# Designing a minibinder for ribosomal protein L17

The target is 50S ribosomal protein L17 from Candidatus Niyogibacteria.

Target sequence: MRHRKKGRKFGRVRKTRKAFLKSVLRSFVERGKIETTLARAKTVGSLAEKLVTKAKKGGLSKRREIMFWLTPSQTSKILEISQAFKNRRGGYTRITRTRRREHDKAEMAILEFVK

Starting binder: GKLEEKKEVLKEAVNEVIEILKSGEDYDEKDVEVFEKLLKMIETDDNVKASLNIFIHLVKDVGDERADKIAEEAAKKIKELN

Co-folded model of the target and the binder:
Amino acid sequence: MRHRKKGRKFGRVRKTRKAFLKSVLRSFVERGKIETTLARAKTVGSLAEKLVTKAKKGGLSKRREIMFWLTPSQTSKILEISQAFKNRRGGYTRITRTRRREHDKAEMAILEFVK
Amino acid sequence: GKLEEKKEVLKEAVNEVIEILKSGEDYDEKDVEVFEKLLKMIETDDNVKASLNIFIHLVKDVGDERADKIAEEAAKKIKELN
Repeated sequence: MRHRKKGRKFGRVRKTRKAFLKSVLRSFVERGKIETTLARAKTVGSLAEKLVTKAKKGGLSKRREIMFWLTPSQTSKILEISQAFKNRRGGYTRITRTRRREHDKAEMAILEFVK
Repeated sequence: GKLEEKKEVLKEAVNEVIEILKSGEDYDEKDVEVFEKLLKMIETDDNVKASLNIFIHLVKDVGDERADKIAEEAAKKIKELN
């Protein structure tokens, strides 16, 4: 049985990863366009698209989920973005590969909201 | 200053909506928690315009005419404080 070990499996790592993702997501929502690693762009892009979808569906439960991730300014921006995309059924973000960063060979990409 | 006055107007309005929610037959504490989260955001963030926009969207989700009027009056008062 290797499903659970004392205190170290995903609890602490999950909280740290969540705080990091929250920070990158906040930066993306604030700026509308960021350059980051390809891996981060994919993860943050997916989260941002889920937030837009929640904003389009509405309801207090969905609003609470959005407010968990974002500041007031960023939450307001997501609500506005969702209205701009009211007639679009997904694909709210775009990832464009740009370059490989020389010193660590990380694949870099631009993540942005479409339109 | 005017910032604190705007925050107090908005917080008062949010609390009034909380009272409406608590008076409902099918009161859901999670709905109240959303508005309580907004109160904390108003207290810790100076972007009252953004918080007001969030409040307006939340109130539309409540679907109560009393809450709608509270939000409209709060928006008017905050605009008058500019």

All structures and all verdicts on binding come from computed predictions of the interface, not from measurements.

## Around target L60, M67 and L79

What happens when the binder changes D to N at position 31 and M to L at position 41?

Binder D31 rests against target L60, and M41 against target M67 and P72. This step ranks far worse than its parent, the best design so far, which is replaced only when a step improves on it. The variant has no reliable placement on the target, and neither change can be singled out.

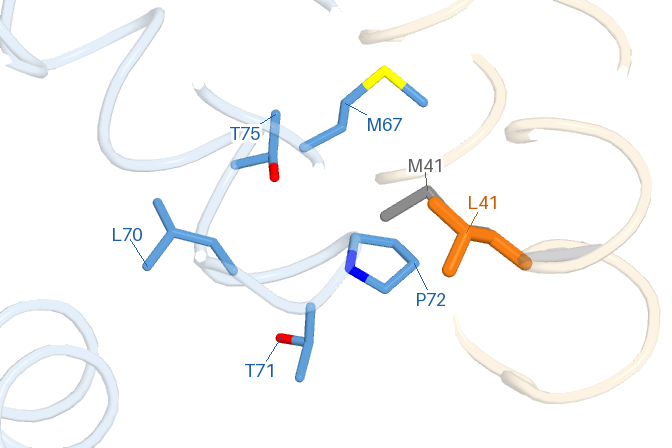
M to L at binder position 41, with the old side chain gray, the new one orange, and target residues including M67 and P72 blue. Here and below, any dashes link polar atoms that lie close in one sampled model; a bond that most other predictions lack is treated as absent in the text.

How does F to M at position 35 fare?

Binder F35 lies against target L60. The variant is predicted to bind more weakly. M35 makes no lasting contact with the target, so the rigid ring probably covers that leucine better than a flexible chain can.

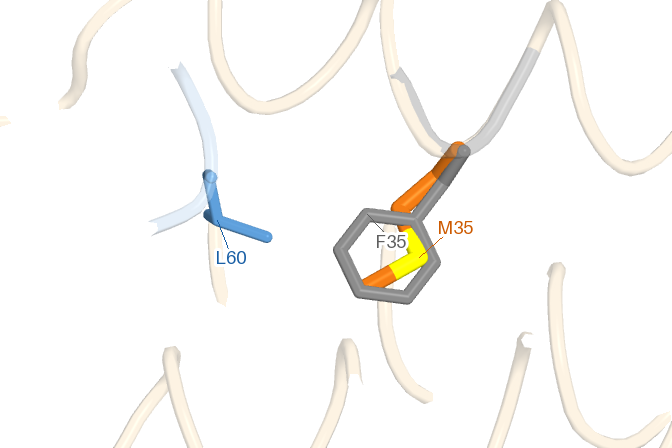
F to M at position 35, beside target L60.

What about L to Y at position 58?

Binder L58 nestles against target L60 and R63. The change is expected to reduce affinity sharply. No dependable binding arrangement emerges, perhaps because tyrosine is too bulky for this spot.

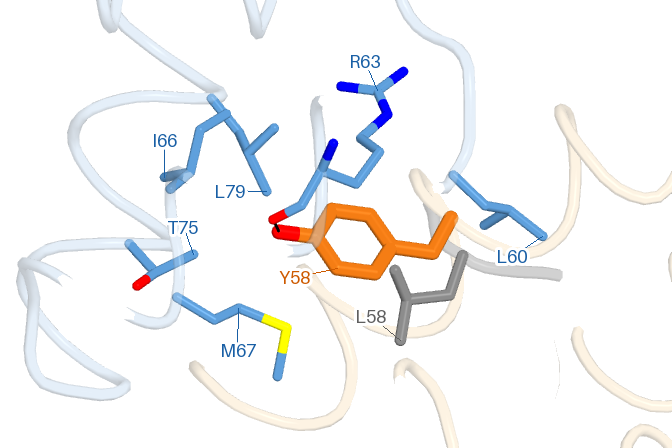
L to Y at position 58, near target L60, R63 and M67.

What does H to Y at position 57 do?

Binder H57 leans on target L79. This step ranks better and becomes the parent. Y57 keeps that contact and adds a hydrogen bond to target E80, as does binder N53. Tyrosine's longer reach likely lets its hydroxyl meet the carboxylate while the ring stays on the leucine.

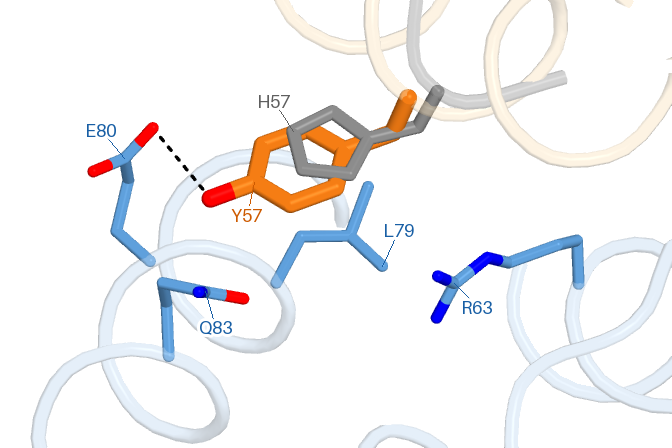
H to Y at position 57, with target L79 and E80.

## Around target G59 and R63

What follows from K to E at position 30 with L to I at position 58?

Binder K30 grazes target R64, while L58 meets target L60, R63 and M67. The pair underperforms badly in silico, and its placement is uncertain. Isoleucine branches close to the backbone and may fit poorly, but the charge reversal could also contribute.

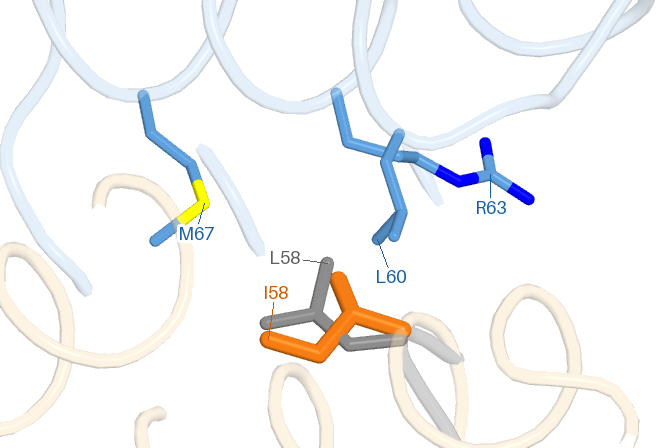
L to I at position 58, with target L60, R63 and M67.

How about D to I at position 31 with D to T at position 61?

Both binder aspartates touch target L60, and D61 also contacts target G59 and forms a salt bridge with target R63. Predicted binding is much weaker, with no trustworthy model of the complex. Losing the charge at position 61 is a plausible cause, though this step does not isolate it.

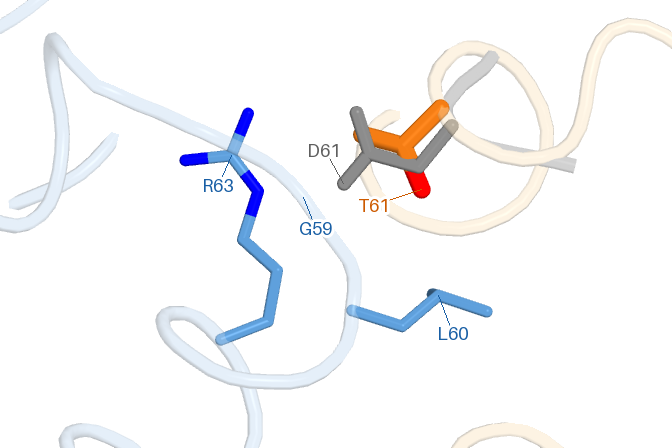
D to T at position 61, overlaid on the parent's pose beside target G59, L60 and R63.

What comes of D to P at position 45 with L to V at position 58?

Binder D45, in a loop, touches target P72, and L58 spans target L60, R63 and M67. The design ranks far worse. P45 has no stable contact, although binder N47 now reaches target P72, and V58 retains only target R63. Binder I54 also loses target M67, and Y57 its hydrogen bond to target E80. Valine may be too short, and proline may reshape the loop.

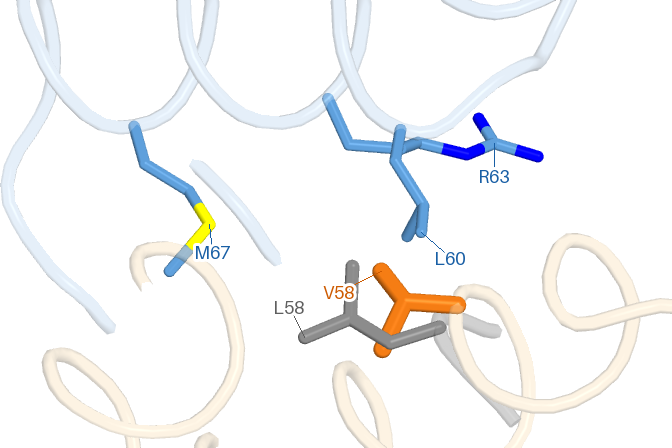
L to V at position 58, facing target L60, R63 and M67.

Where do M to Y at position 41 and D to Q at position 61 lead?

Binder M41 sits on target M67 and P72, while D61 pairs with target R63. Together the changes are predicted to diminish binding greatly. The binder cannot be placed with confidence. Neutral glutamine cannot form a salt bridge, which may matter, but tyrosine's own effect is unknown.

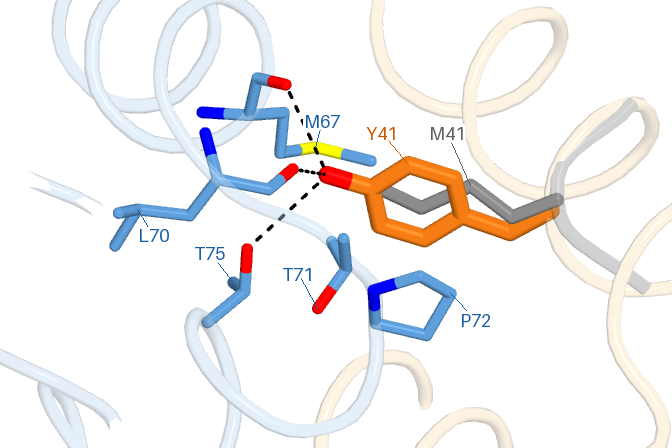
M to Y at position 41, near target M67 and P72.

And D to E at position 61, on its own?

Binder D61 lies against target G59 and L60 and pairs with target R63. The change is expected to reduce affinity by a wide margin. Yet E61 keeps those contacts, touches target G58 and hydrogen-bonds to the backbone of target G59. The local contacts do not explain the drop. Binder Y57 does lose its bond to target E80, so the longer side chain may shift the helix that carries both positions.

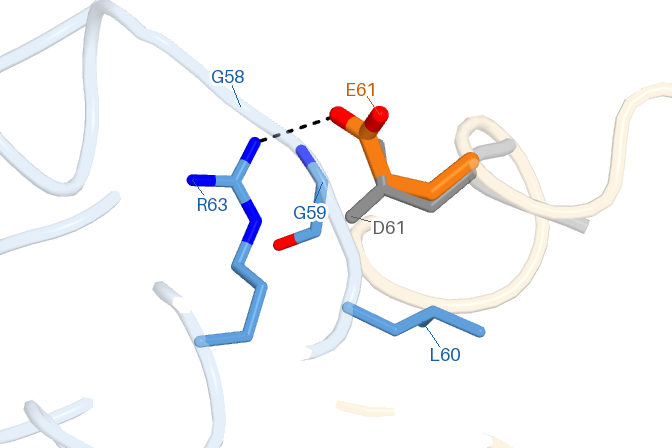
D to E at position 61, with target G58, G59, L60 and R63.

## Around target P72 and T75

What is the effect of M to W at position 41 with N to Q at position 82?

Binder M41 contacts target M67 and P72, whereas N82 has no regular partner on the target. This step outperforms the parent in silico, and both changes carry forward. W41 spreads across target M67, L70, T71, P72 and T75, although binder A50 loses target P72 and binder I54 loses target M67. Since Q82 remains unengaged, the broad tryptophan ring is the likelier, though unproven, source of the gain.

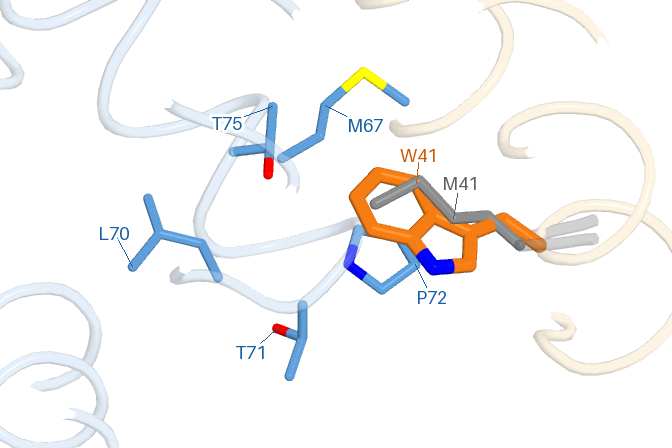
M to W at position 41, with target M67, L70, T71, P72 and T75.

How does the design respond to I to Q at position 54?

Binder I54 fits against target P72, T75 and S76. The variant is predicted to bind far more weakly and has no convincing bound position. A polar amide probably cannot replace the hydrophobic packing of isoleucine here.

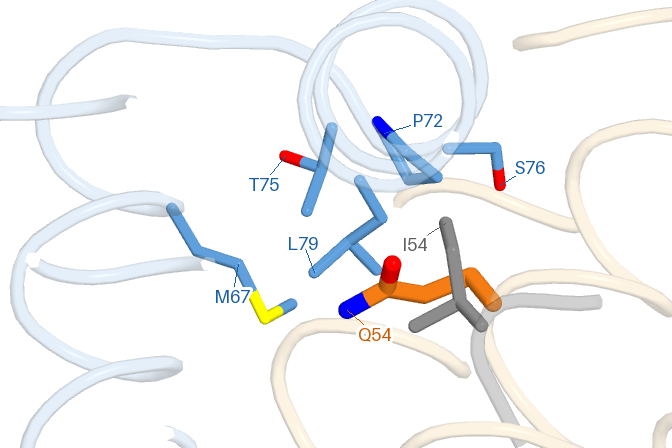
I to Q at position 54, near target P72, T75 and S76.

What if K to M at position 37 accompanies I to H at position 54?

Binder K37 lies along target M67, and I54 meets target P72, T75 and S76. The result ranks far worse, leaving the new contacts uncertain. Histidine's polar ring may be a poor match for this patch, though position 37 could share the blame.

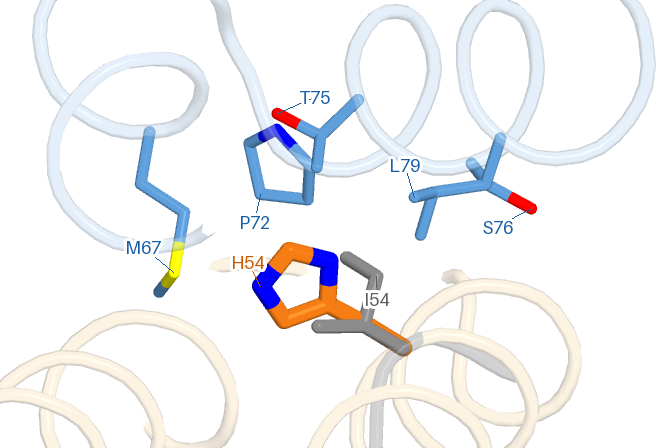
I to H at position 54, overlaid on the parent's pose near target P72, T75 and S76.

What do I to L at position 54 and Y to D at position 57 bring?

Binder I54 touches target P72, T75 and S76, while Y57 rests on target L79 and Q83 and bonds to target E80. Expected affinity falls steeply. L54 loses target S76, and D57 gains a salt bridge to target R63 but gives up target E80 and Q83. Binder W41 and D45 lose target T75 and P72 respectively, and N53 loses its bond to target S76. The new charge pair apparently cannot offset this wider loosening.

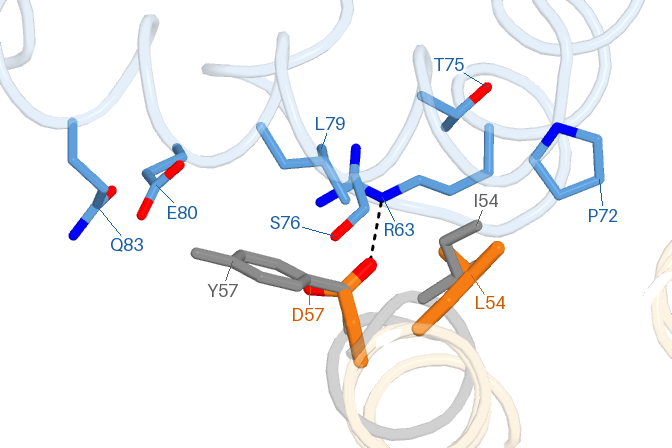
I to L at position 54 and Y to D at position 57, with target R63, P72, L79 and E80.

## Across the face from target L60 to Q83

How do S to T at position 51 and L to M at position 58 fare together?

Binder S51 has no persistent target contact, and L58 touches target L60 and R63. The pair is predicted to boost binding and becomes the parent. T51 just brushes target P72, M58 keeps leucine's partners, and binder K30 eases away from target R64. These contacts do not clearly explain the gain. Unbranched methionine may settle in more comfortably, but either change could be responsible.

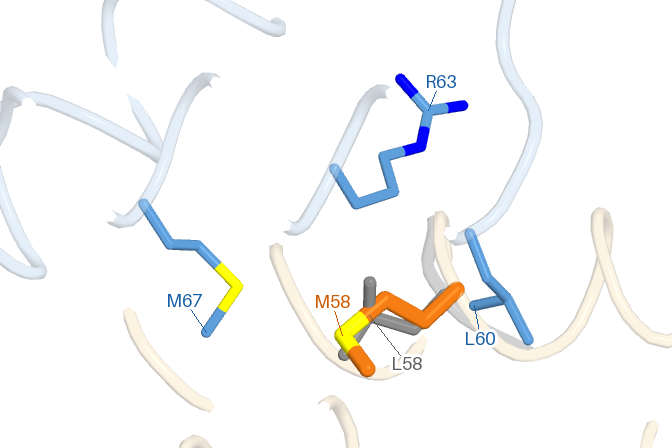
L to M at position 58, beside target L60, R63 and M67.

What happens with K to I at position 30 and Y to H at position 57?

Binder K30 skims target R64, while Y57 contacts target R63, L79 and Q83 and bonds to target E80. This step underperforms in silico. I30 stays just as marginal, and H57 keeps only target L79, again suggesting that tyrosine's reach and hydroxyl matter.

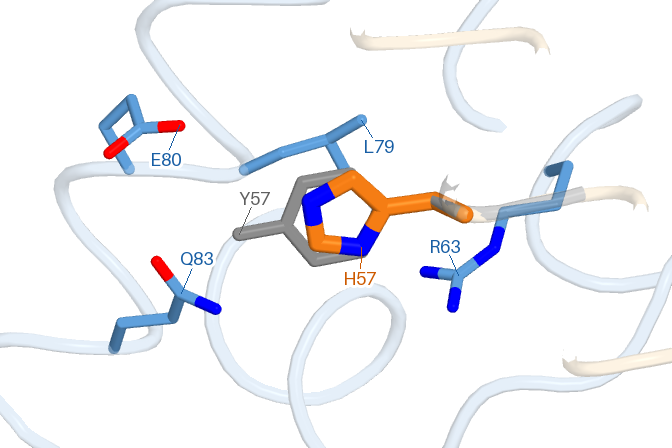
Y to H at position 57, with target R63, L79, E80 and Q83.

What about W to Q at position 41 with N to K at position 47?

Binder W41 covers target M67, T71, P72 and T75, and N47 lightly touches target S73. The variant ranks far worse. Q41 holds only target P72, and K47 finds no lasting partner. The loss of tryptophan's wide surface is the likelier reason, though the changes come together.

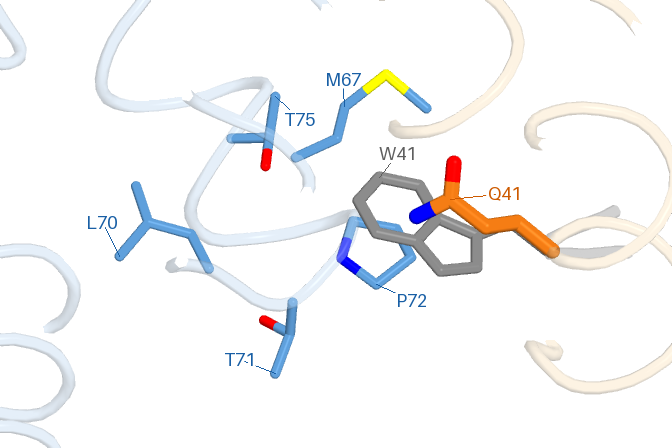
W to Q at position 41, near target M67, T71, P72 and T75.

What results from F to Y at position 35 with D to G at position 61?

Both binder residues touch target L60, and D61 also bonds to the backbone of target G59 and pairs with target R63. Modelled binding is far weaker, with no well-defined complex. Glycine removes the carboxylate and may loosen the helix, while tyrosine's hydroxyl may sit poorly beside a leucine.

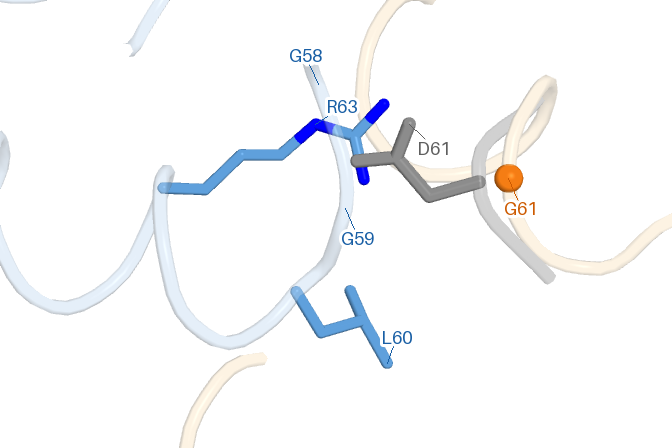
D to G at position 61, beside target G59, L60 and R63.

What does A to K at position 50 do?

Binder A50 makes only glancing contact with target P72, S73 and S76. The change is predicted to diminish binding markedly. K50 presses on target S76, binder V34 gains target L60 and M67, and binder K30 comes close to the similarly charged target R64. The long lysine may tilt the binder into a less favorable position.

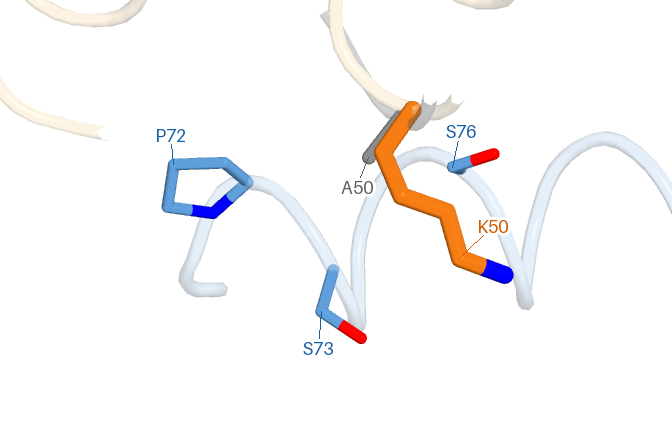
A to K at position 50, with target P72, S73 and S76.

## The whole interface

The best design ranks far better than the start. It carries M to W at position 41, S to T at position 51, H to Y at position 57, L to M at position 58 and N to Q at position 82.

Final binder: GKLEEKKEVLKEAVNEVIEILKSGEDYDEKDVEVFEKLLKWIETDDNVKATLNIFIYMVKDVGDERADKIAEEAAKKIKELQ

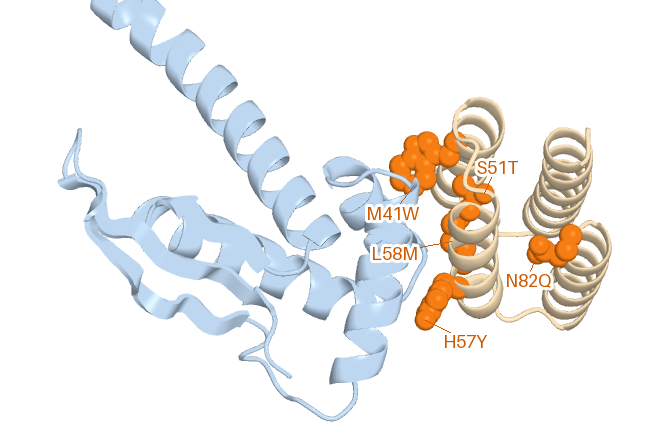
The final complex, with the target pale blue, the binder pale orange and the side chains that differ from the start as orange spheres.

What does this target want from a binder?

The predictions favor hydrophobic packing from the binder's second and third helices, bordered by well-placed polar groups. That means a broad ring, W41, over target M67, T71, P72 and T75, with nonpolar I54 nearby. Around target L60, they favor aromatic F35 and a flexible hydrophobic chain such as M58.

Among polar contacts, they favor the short acid D61 at target G59 and R63, and Y57 lying on target L79 while bonding to target E80. Binder N53 adds hydrogen bonds to target S76 and E80, and binder D31, V34, K37 and D45 supply further packing.

Single changes argue against methionine at binder position 35, lysine at 50, glutamine at 54, tyrosine at 58 and even glutamate at 61. Paired changes suggest, less firmly, avoiding leucine, tyrosine or glutamine at 41, isoleucine or valine at 58, and any uncharged residue at 61.